The target was the cation tolerance protein CutA: MIFVYIVCKNKAEAKKIGLFLIKKRLAVCCNIFPIDSIYWWRKKIVKSKETVLIVKTLKNDFKKIEKEAKKLHSYKAPCILEIPIKRVNLEYLNWLRQELSK

The starting nanobody, numbered sequentially rather than by an antibody scheme, was: DVQLVESGGGLVQPGGSLRLSCAASGFTEGTFELGWFRQAPGKEREFIGGIFLKFNEAYYAVSVKGRFTISRDNSKNTLYLQMNSLRPEDTAVYYCAAEVVRDDGQIEENYYWGQGTLVTVSS

The two are predicted to dock like this:
């Protein structure tokens, strides 16, 4: 099981990408939350408001999720990361596998 | 606001075909998907399938896959549901719906619905 961590422009973008991935059966569920981002840009420290989308899926689907998410993402170089999950309770893992097989 | 008007419902024999239309207007920047739902008497509303507006890509519920086809006429903003090999269990009120994604609100607050059109599959 993995999380795919996707930084989005705003909540609407995160919802669109999340819904698209779930409806295509590439993900089972998504978590969406606002963040403050702080980073270097053109020799200055910049602060912006962004939205994180966490997608929950199987280990072998990262490339598929990256490809499909980029179709909807407004950034030219979006932050899309794999976070491997070491342990998950069996009941949740079984549900996830069952939903993805449909 | 998105406005949706279904038409083309009626009585059809088992094994027959019927084509439903949905005239759609008032799209916003957040309008993400058009889709079809149905509600049989005494049952909850069931998702049938949808089409992603950006990609013109359709997808279907398992119960209707292979029998129903969703298409869209972009020039007329009309969504179609072609129903083939109809069965008595397909009898329902059929609803066109638009999913609008916004920066706020709940997922369920993102739907706009048509009035519905009745399809009866009977001898």
């Amino acid at each position: 099981m993995i999380f795919v961590y996707i930084v989005c422009k705003n909540k609407a973008e995160a919802k669109k990408i999340g819904l698209f991935l779930i409806k295509k059966r590439l993900a089972v569920c998504c978590n969406i939350f606002p963040i403050d981002s702080i980073y270097w840009w053109r020799k200055k420290i910049v602060k912006s408001k962004e939205t994180v989308l966490i997608v929950k899926t199987l280990k072998n689907d990262f490339k598929k999720i990256e490809k499909e998410a980029k179709k909807l993402h407004s950034y030219k170089a979006p932050c899309i990361l794999e976070i491997p999950i070491k342990r998950v309770n069996l009941e949740y893992l079984n549900w996830l596998r069952q939903e993805l097989s449909k | 606001d998105v406005q949706l008007v279904e038409s083309g419902g009626g009585l059809v024999q088992p094994g027959g075909s019927l084509r439903l239309s949905c005239a759609a207007s008032g799209f916003t920047e957040g309008t993400f998907e058009l889709g079809w739902f149905r509600q049989a008497p005494g049952k909850e509303r069931e998702f049938i399938g949808g089409i992603f507006l950006k990609f013109n890509e359709a997808y279907y519920a398992v119960s209707v896959k292979g029998r129903f086809t969703i298409s869209r006429d972009n020039s007329k903003n009309t969504l179609y549901l072609q129903m083939n090999s109809l069965r008595p269990e397909d009898t329902a009120v059929y609803y066109c719906a638009a999913e609008v994604v916004r920066d706020d609100g709940q997922i369920e607050e993102n739907y706009y619905w048509g009035q519905g059109t009745l399809v009866t599959v009977s001898s």

All structures and binding outcomes below were predicted by computation, and none was measured in an assay.

By the model's reckoning, the Gly105Asp/Gln106Asp mutant was a stronger binder than the starting design, which served as the first reference. In the binder's CDR3, Gly105 had only grazed target Lys11 and Lys15, and Gln106 had made no lasting contact. Asp105 formed a salt bridge with target Lys11, and Asp106 made a backbone hydrogen bond to target Lys15. Negative charge probably suited these lysines, although neither mutation was tested alone. The mutant became the reference.

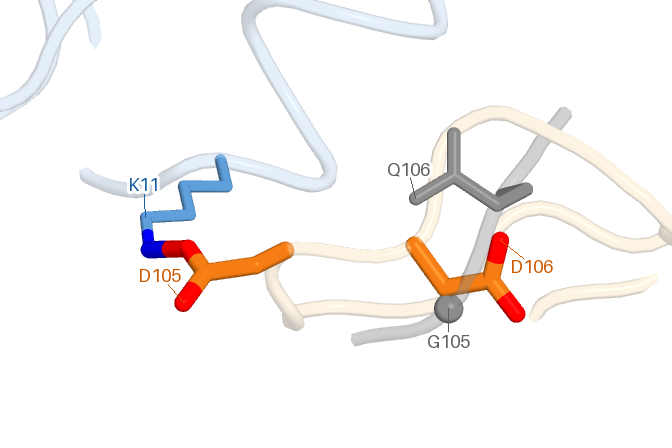
Gly105Asp/Gln106Asp is shown near target Lys11, with the old binder laid onto the new pose, old side chains in gray, new ones in orange and target residues in blue. These views use one predicted model apiece and draw its polar contacts as dashes; the description keeps to bonds found in a majority of the models.

For binding to the target, Phe32Ser/Asp105Glu was predicted to be highly detrimental. Phe32 in CDR1 had rested against target Lys16, Leu19, Phe20 and Leu72, while Asp105 had paired with target Lys11. The mutant could not be placed reliably, so its contacts were unknown. Glutamate preserves the charge, whereas serine removes a large nonpolar surface, which made position 32 the likelier cause.

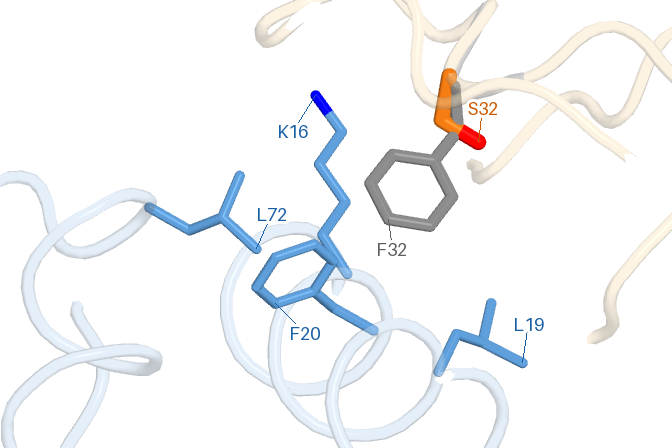
Phe32Ser is laid onto the reference pose beside target Lys16, Leu19, Phe20 and Leu72.

For Phe32Leu/Arg102Thr, binding was expected to be far weaker than that of the reference. Leucine kept position 32 hydrophobic but removed the ring, and threonine replaced a CDR3 arginine whose backbone had hydrogen-bonded to target Lys15. No trustworthy binding geometry emerged, so contacts could not apportion the loss.

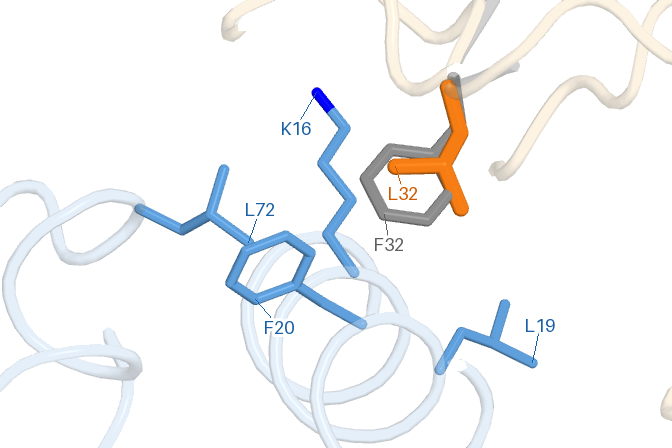
Phe32Leu is shown with target Lys16, Leu19, Phe20 and Leu72.

With Phe55Val/Glu99Leu, the modelled complex seemed much more tightly bound. In CDR2, Val55 retained the phenylalanine's contacts with target Phe20 and Lys71 but not Leu72. In CDR3, Leu99 gave up a salt bridge to target Lys23 and only brushed that residue and target Leu19. Elsewhere in the binder, Lys54 exchanged a hydrogen bond to the target Lys71 backbone for packing against target Leu72, Glu57 gained a salt bridge to target Lys71, and Tyr111 gained a hydrogen bond to target Lys23. The benefit may have come from this wider rearrangement. Both mutations were carried forward in the new reference.

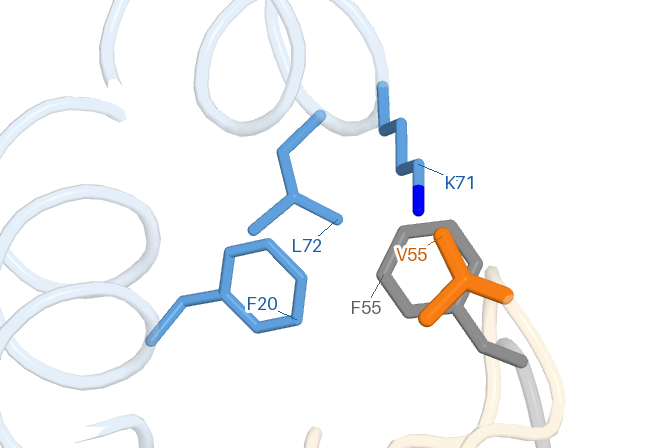
Phe55Val is shown with target Phe20, Lys71 and Leu72.

Val55Tyr/Arg102Glu was predicted to strongly disfavor complex formation. Tyr55 lay against target Lys71 and Leu72 and hydrogen-bonded to their backbones, but lacked valine's contact with target Phe20. Binder Lys54 also lost its hold on target Leu72, while Glu102 kept the backbone bond to target Lys15. Either the bulky polar ring or the charge reversal could have been responsible.

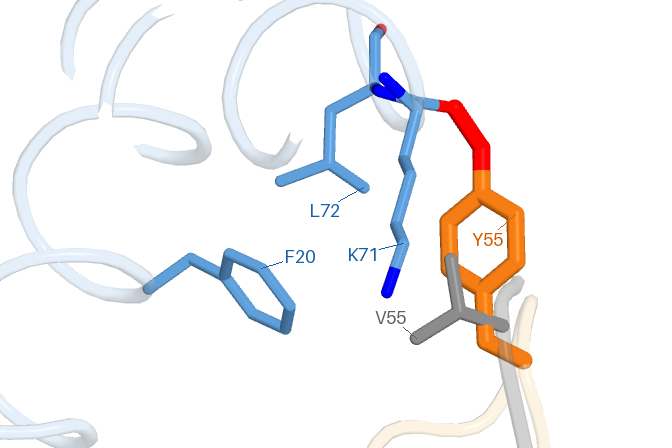
Val55Tyr is shown with target Phe20, Lys71 and Leu72.

By the model's reckoning, Phe52Tyr/Asp104Ser was a far weaker binder than the reference. Phe52 in CDR2 had packed against target Phe20 and Lys23, and Asp104 in CDR3 had held target Lys15 through a salt bridge and a backbone hydrogen bond. The mutant had no reliable placement. Burial of a hydroxyl and loss of a charge pair were both plausible costs.

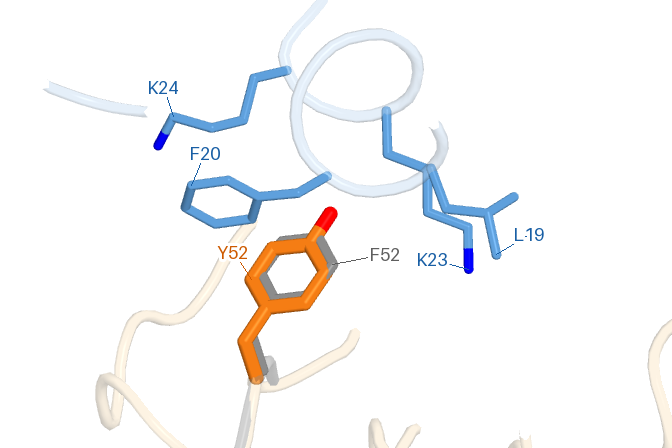
Phe52Tyr is shown with target Leu19, Phe20, Lys23 and Lys24.

For binding to the target, Gly30Gln/Glu57Tyr was computed to be detrimental. Gln30 in CDR1 lost glycine's marginal contact with target Lys16. Tyr57 in CDR2 packed against target Phe20 and Lys24, replacing salt bridges to target Lys24 and Lys71. Binder Val55 reached target Leu72, but Phe32 lost target Phe20, and the hydrogen bonds from Asp103 to target Ala12 and from Tyr111 to target Lys23 disappeared. The added packing apparently did not repay these losses.

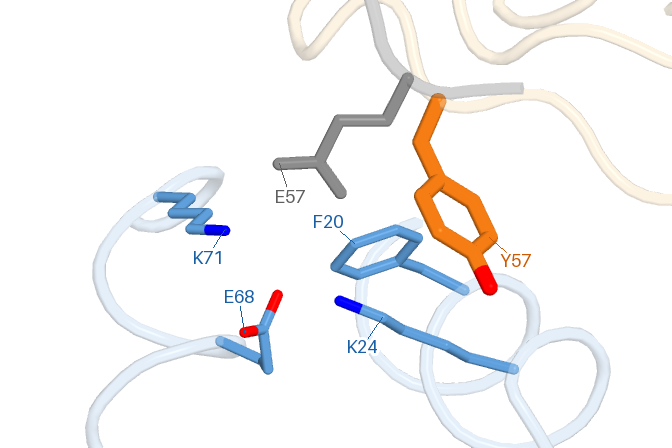
Glu57Tyr is shown with target Phe20, Lys24, Glu68 and Lys71.

For Phe52Tyr/Asp105Gln, binding was expected to be much weaker than that of the reference. Glutamine removed the charge that had paired with target Lys11, and tyrosine added a hydroxyl to the ring that had met target Phe20 and Lys23. Neither Tyr52 mutant could be positioned with confidence, which cast suspicion on the hydroxyl, although each had also lost a CDR3 aspartate.

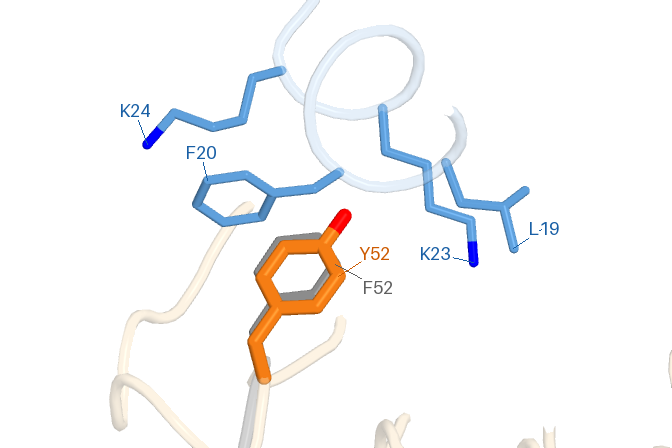
Phe52Tyr is shown beside target Leu19, Phe20, Lys23 and Lys24.

With Gly30Ser/Lys54Ile, the modelled complex seemed about as tightly bound as the reference. Ser30, like glycine, only skimmed target Lys16. In CDR2, Lys54 had packed against target Leu72, whereas Ile54 lightly touched target Lys71 and Leu72. Binder Phe32 lost target Phe20 and binder Val101 lost target Ala12, without evident net cost. The reference was retained.

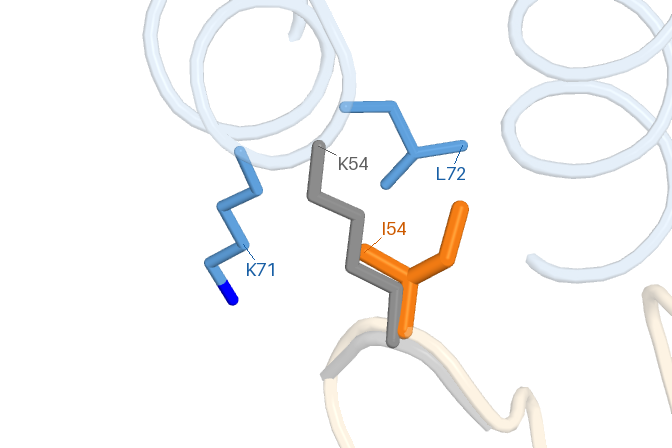
Lys54Ile is shown with target Lys71 and Leu72.

Gly30Ser/Lys54Thr likely left complex formation about the same, according to the prediction. Ser30 remained peripheral, Thr54 traded the packing against target Leu72 for a faint contact with target Lys71, and the same Phe32 and Val101 contacts lapsed. Binder positions 30 and 54 therefore appeared tolerant of these substitutions, and neither mutation was kept.

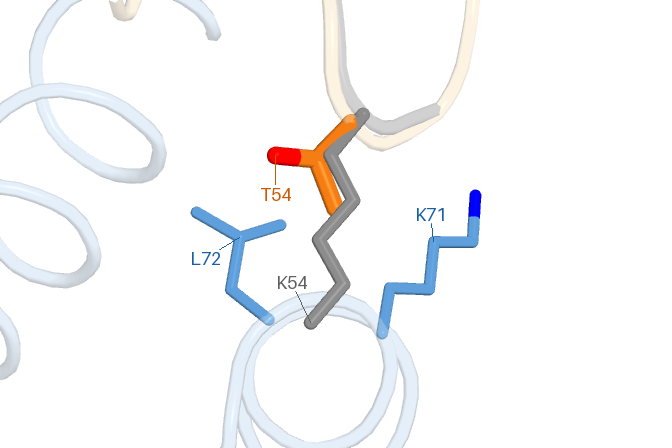
Lys54Thr is shown with target Lys71 and Leu72.

By the model's reckoning, Tyr59Asn/Val101Pro was a much weaker binder than the reference. Asn59 in CDR2 still lay against target Lys23 but lacked tyrosine's hydrogen bond to it. Pro101 in CDR3 kept valine's contacts with target Lys15 and Lys16 but not Ala12. Although binder Phe47 gained contact with target Lys23, Asp103 no longer packed against target Ala12, and Asp106 and Tyr111 lost their hydrogen bonds to the target. Proline's constrained backbone may have distorted CDR3, but its effect was not isolated.

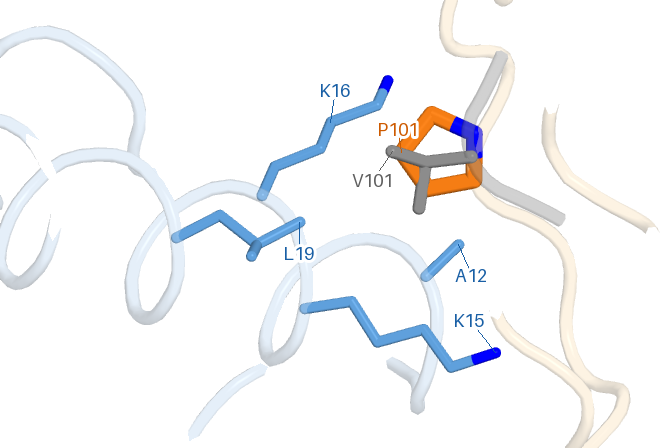
Val101Pro is shown with target Ala12, Lys15, Lys16 and Leu19.

For binding to the target, Phe32Leu/Arg102Tyr was predicted to be severely detrimental. Phe32 had spanned target Lys16, Phe20 and Leu72, whereas Leu32 reached only target Lys16 and Leu19. Tyr102 preserved the backbone bond to target Lys15, but binder Asp104 and Asp106 lost their bonds to that lysine. New packing of Phe52 against target Lys24 and a salt bridge from Glu109 to target Lys15 did not compensate. Leucine may have lacked the ring's reach, though both Leu32 mutants also lacked Arg102.

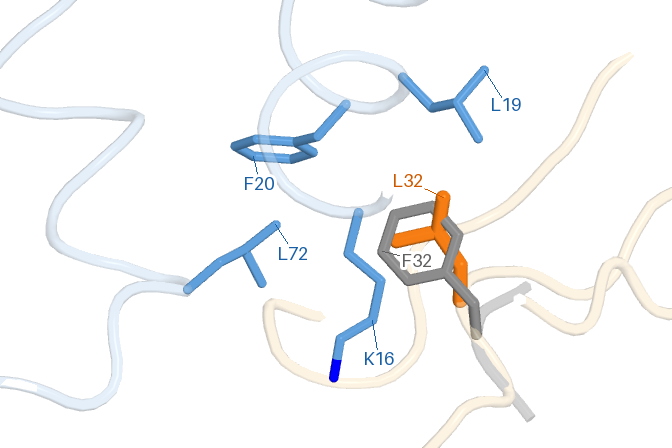
Phe32Leu is shown beside target Lys16, Leu19, Phe20 and Leu72.

For Lys54Leu/Asp104Tyr, binding was expected to fall far below that of the reference. Leu54 maintained contact with target Leu72, and Tyr104 kept the backbone bond to target Lys15 but lost the salt bridge. Binder Phe32 also lost target Phe20. Because that contact and Lys54 had seemed dispensable earlier, replacement of the aspartate was the more probable cause.

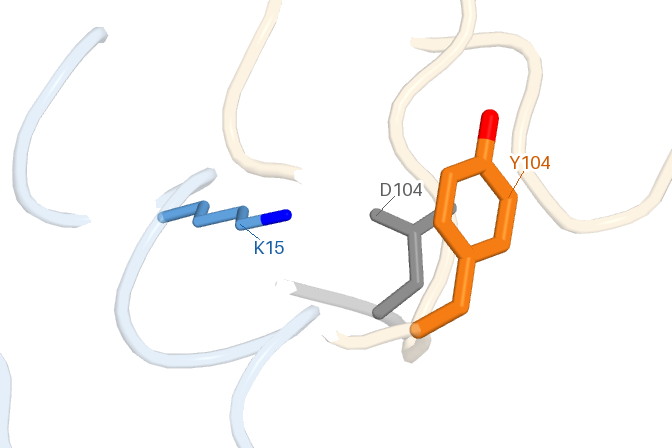
Asp104Tyr is shown with target Lys15.

With Arg102Lys/Tyr111Ser, the modelled complex seemed roughly as tightly bound as the reference, which was retained. Lys102 preserved both the positive charge and the backbone bond to target Lys15. Ser111 made no persistent contact, and the hydrogen bonds from binder Tyr111 and Tyr59 to target Lys23 were lost, suggesting that neither was essential.

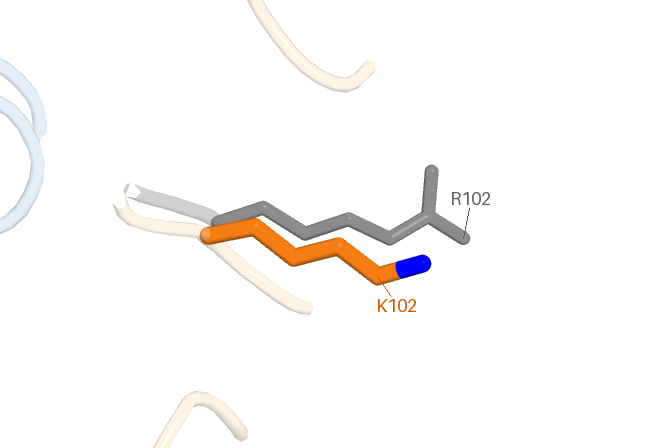
Arg102Lys is shown with no target residue close enough to be drawn.

Phe32Tyr/Asp105Glu was computed to disfavor complex formation by a wide margin. Tyr32 hydrogen-bonded to the backbones of target Lys16 and Phe20, but its packing shifted from target Lys16, Phe20 and Leu72 to Lys16 and Leu19. Binder Val101 lost target Ala12, and Tyr111 lost its bond to target Lys23. Glu105 kept the salt bridge to target Lys11, so the hydroxyl in a nonpolar patch was the likelier liability.

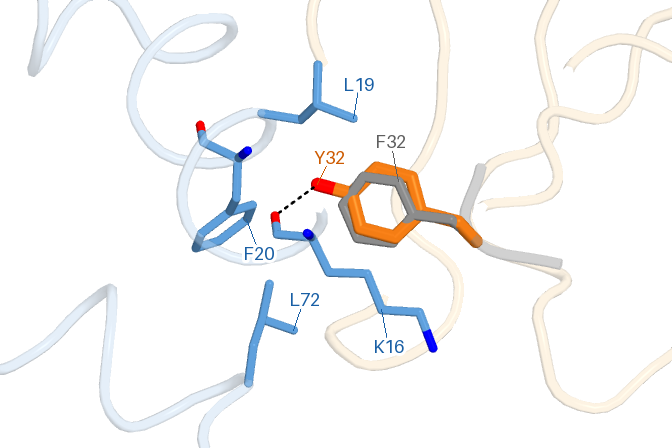
Phe32Tyr is shown with target Lys16, Leu19, Phe20 and Leu72.

By the model's reckoning, Phe32Ile/Asp103Glu bound far more weakly than the reference. Of the ring's partners, Ile32 retained only target Lys16. Asp103 in CDR3 had nestled against target Asn10 and Ala12 and hydrogen-bonded to the backbones of target Lys11 and Ala12, whereas the longer Glu103 made only glancing contacts. The Asp104 salt bridge and Asp106 backbone bond to target Lys15 also disappeared. Both mutations plausibly contributed.

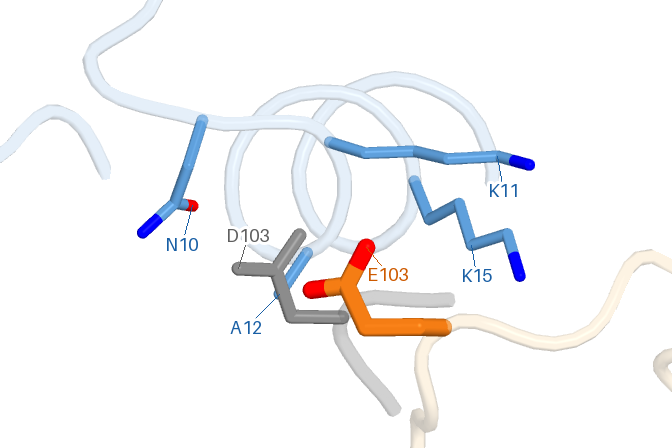
Asp103Glu is shown with target Asn10, Lys11, Ala12 and Lys15.

The best design overall carried Phe55Val/Glu99Leu/Gly105Asp/Gln106Asp. It was predicted to bind far better than the starting nanobody, and its interface was modelled with moderate confidence. Its sequence was: DVQLVESGGGLVQPGGSLRLSCAASGFTEGTFELGWFRQAPGKEREFIGGIFLKVNEAYYAVSVKGRFTISRDNSKNTLYLQMNSLRPEDTAVYYCAALVVRDDDDIEENYYWGQGTLVTVSS

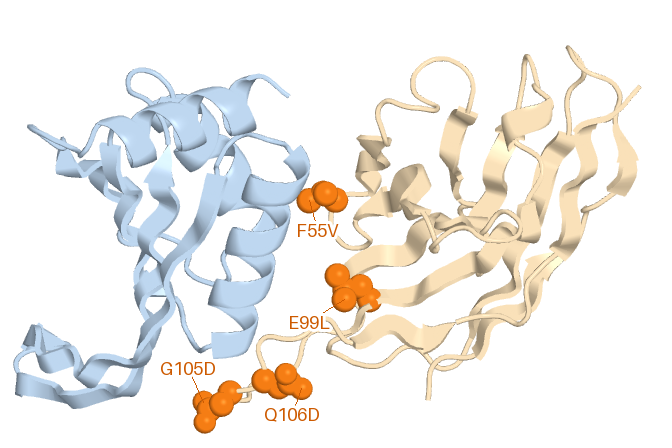
The final complex is shown with the target in pale blue, the binder in pale orange and the side chains of Phe55Val/Glu99Leu/Gly105Asp/Gln106Asp as orange spheres.

Because mutations came in pairs, preferences at single positions remained inferences. The predictions favored a binder that covered the patch around target Phe20 and Leu72 with nonpolar side chains: phenylalanine at 32 and 52, and the smaller valine at 55, accompanied by leucine at 99. Around that patch they favored acidic residues, with Glu57 facing target Lys24 and Lys71, and aspartates at 103 to 106 along the helix bearing target Lys11 and Lys15, supported by binder Val101. Not every salt bridge was needed, as the replacement of Glu99 showed. Binder positions 30, 54 and 111 tolerated some variation, and 102 accepted lysine. The predictions argued against smaller or hydroxyl-bearing residues at 32, tyrosine at 52 or 55, proline at 101, and replacement of the acids at 57, 103 and 104.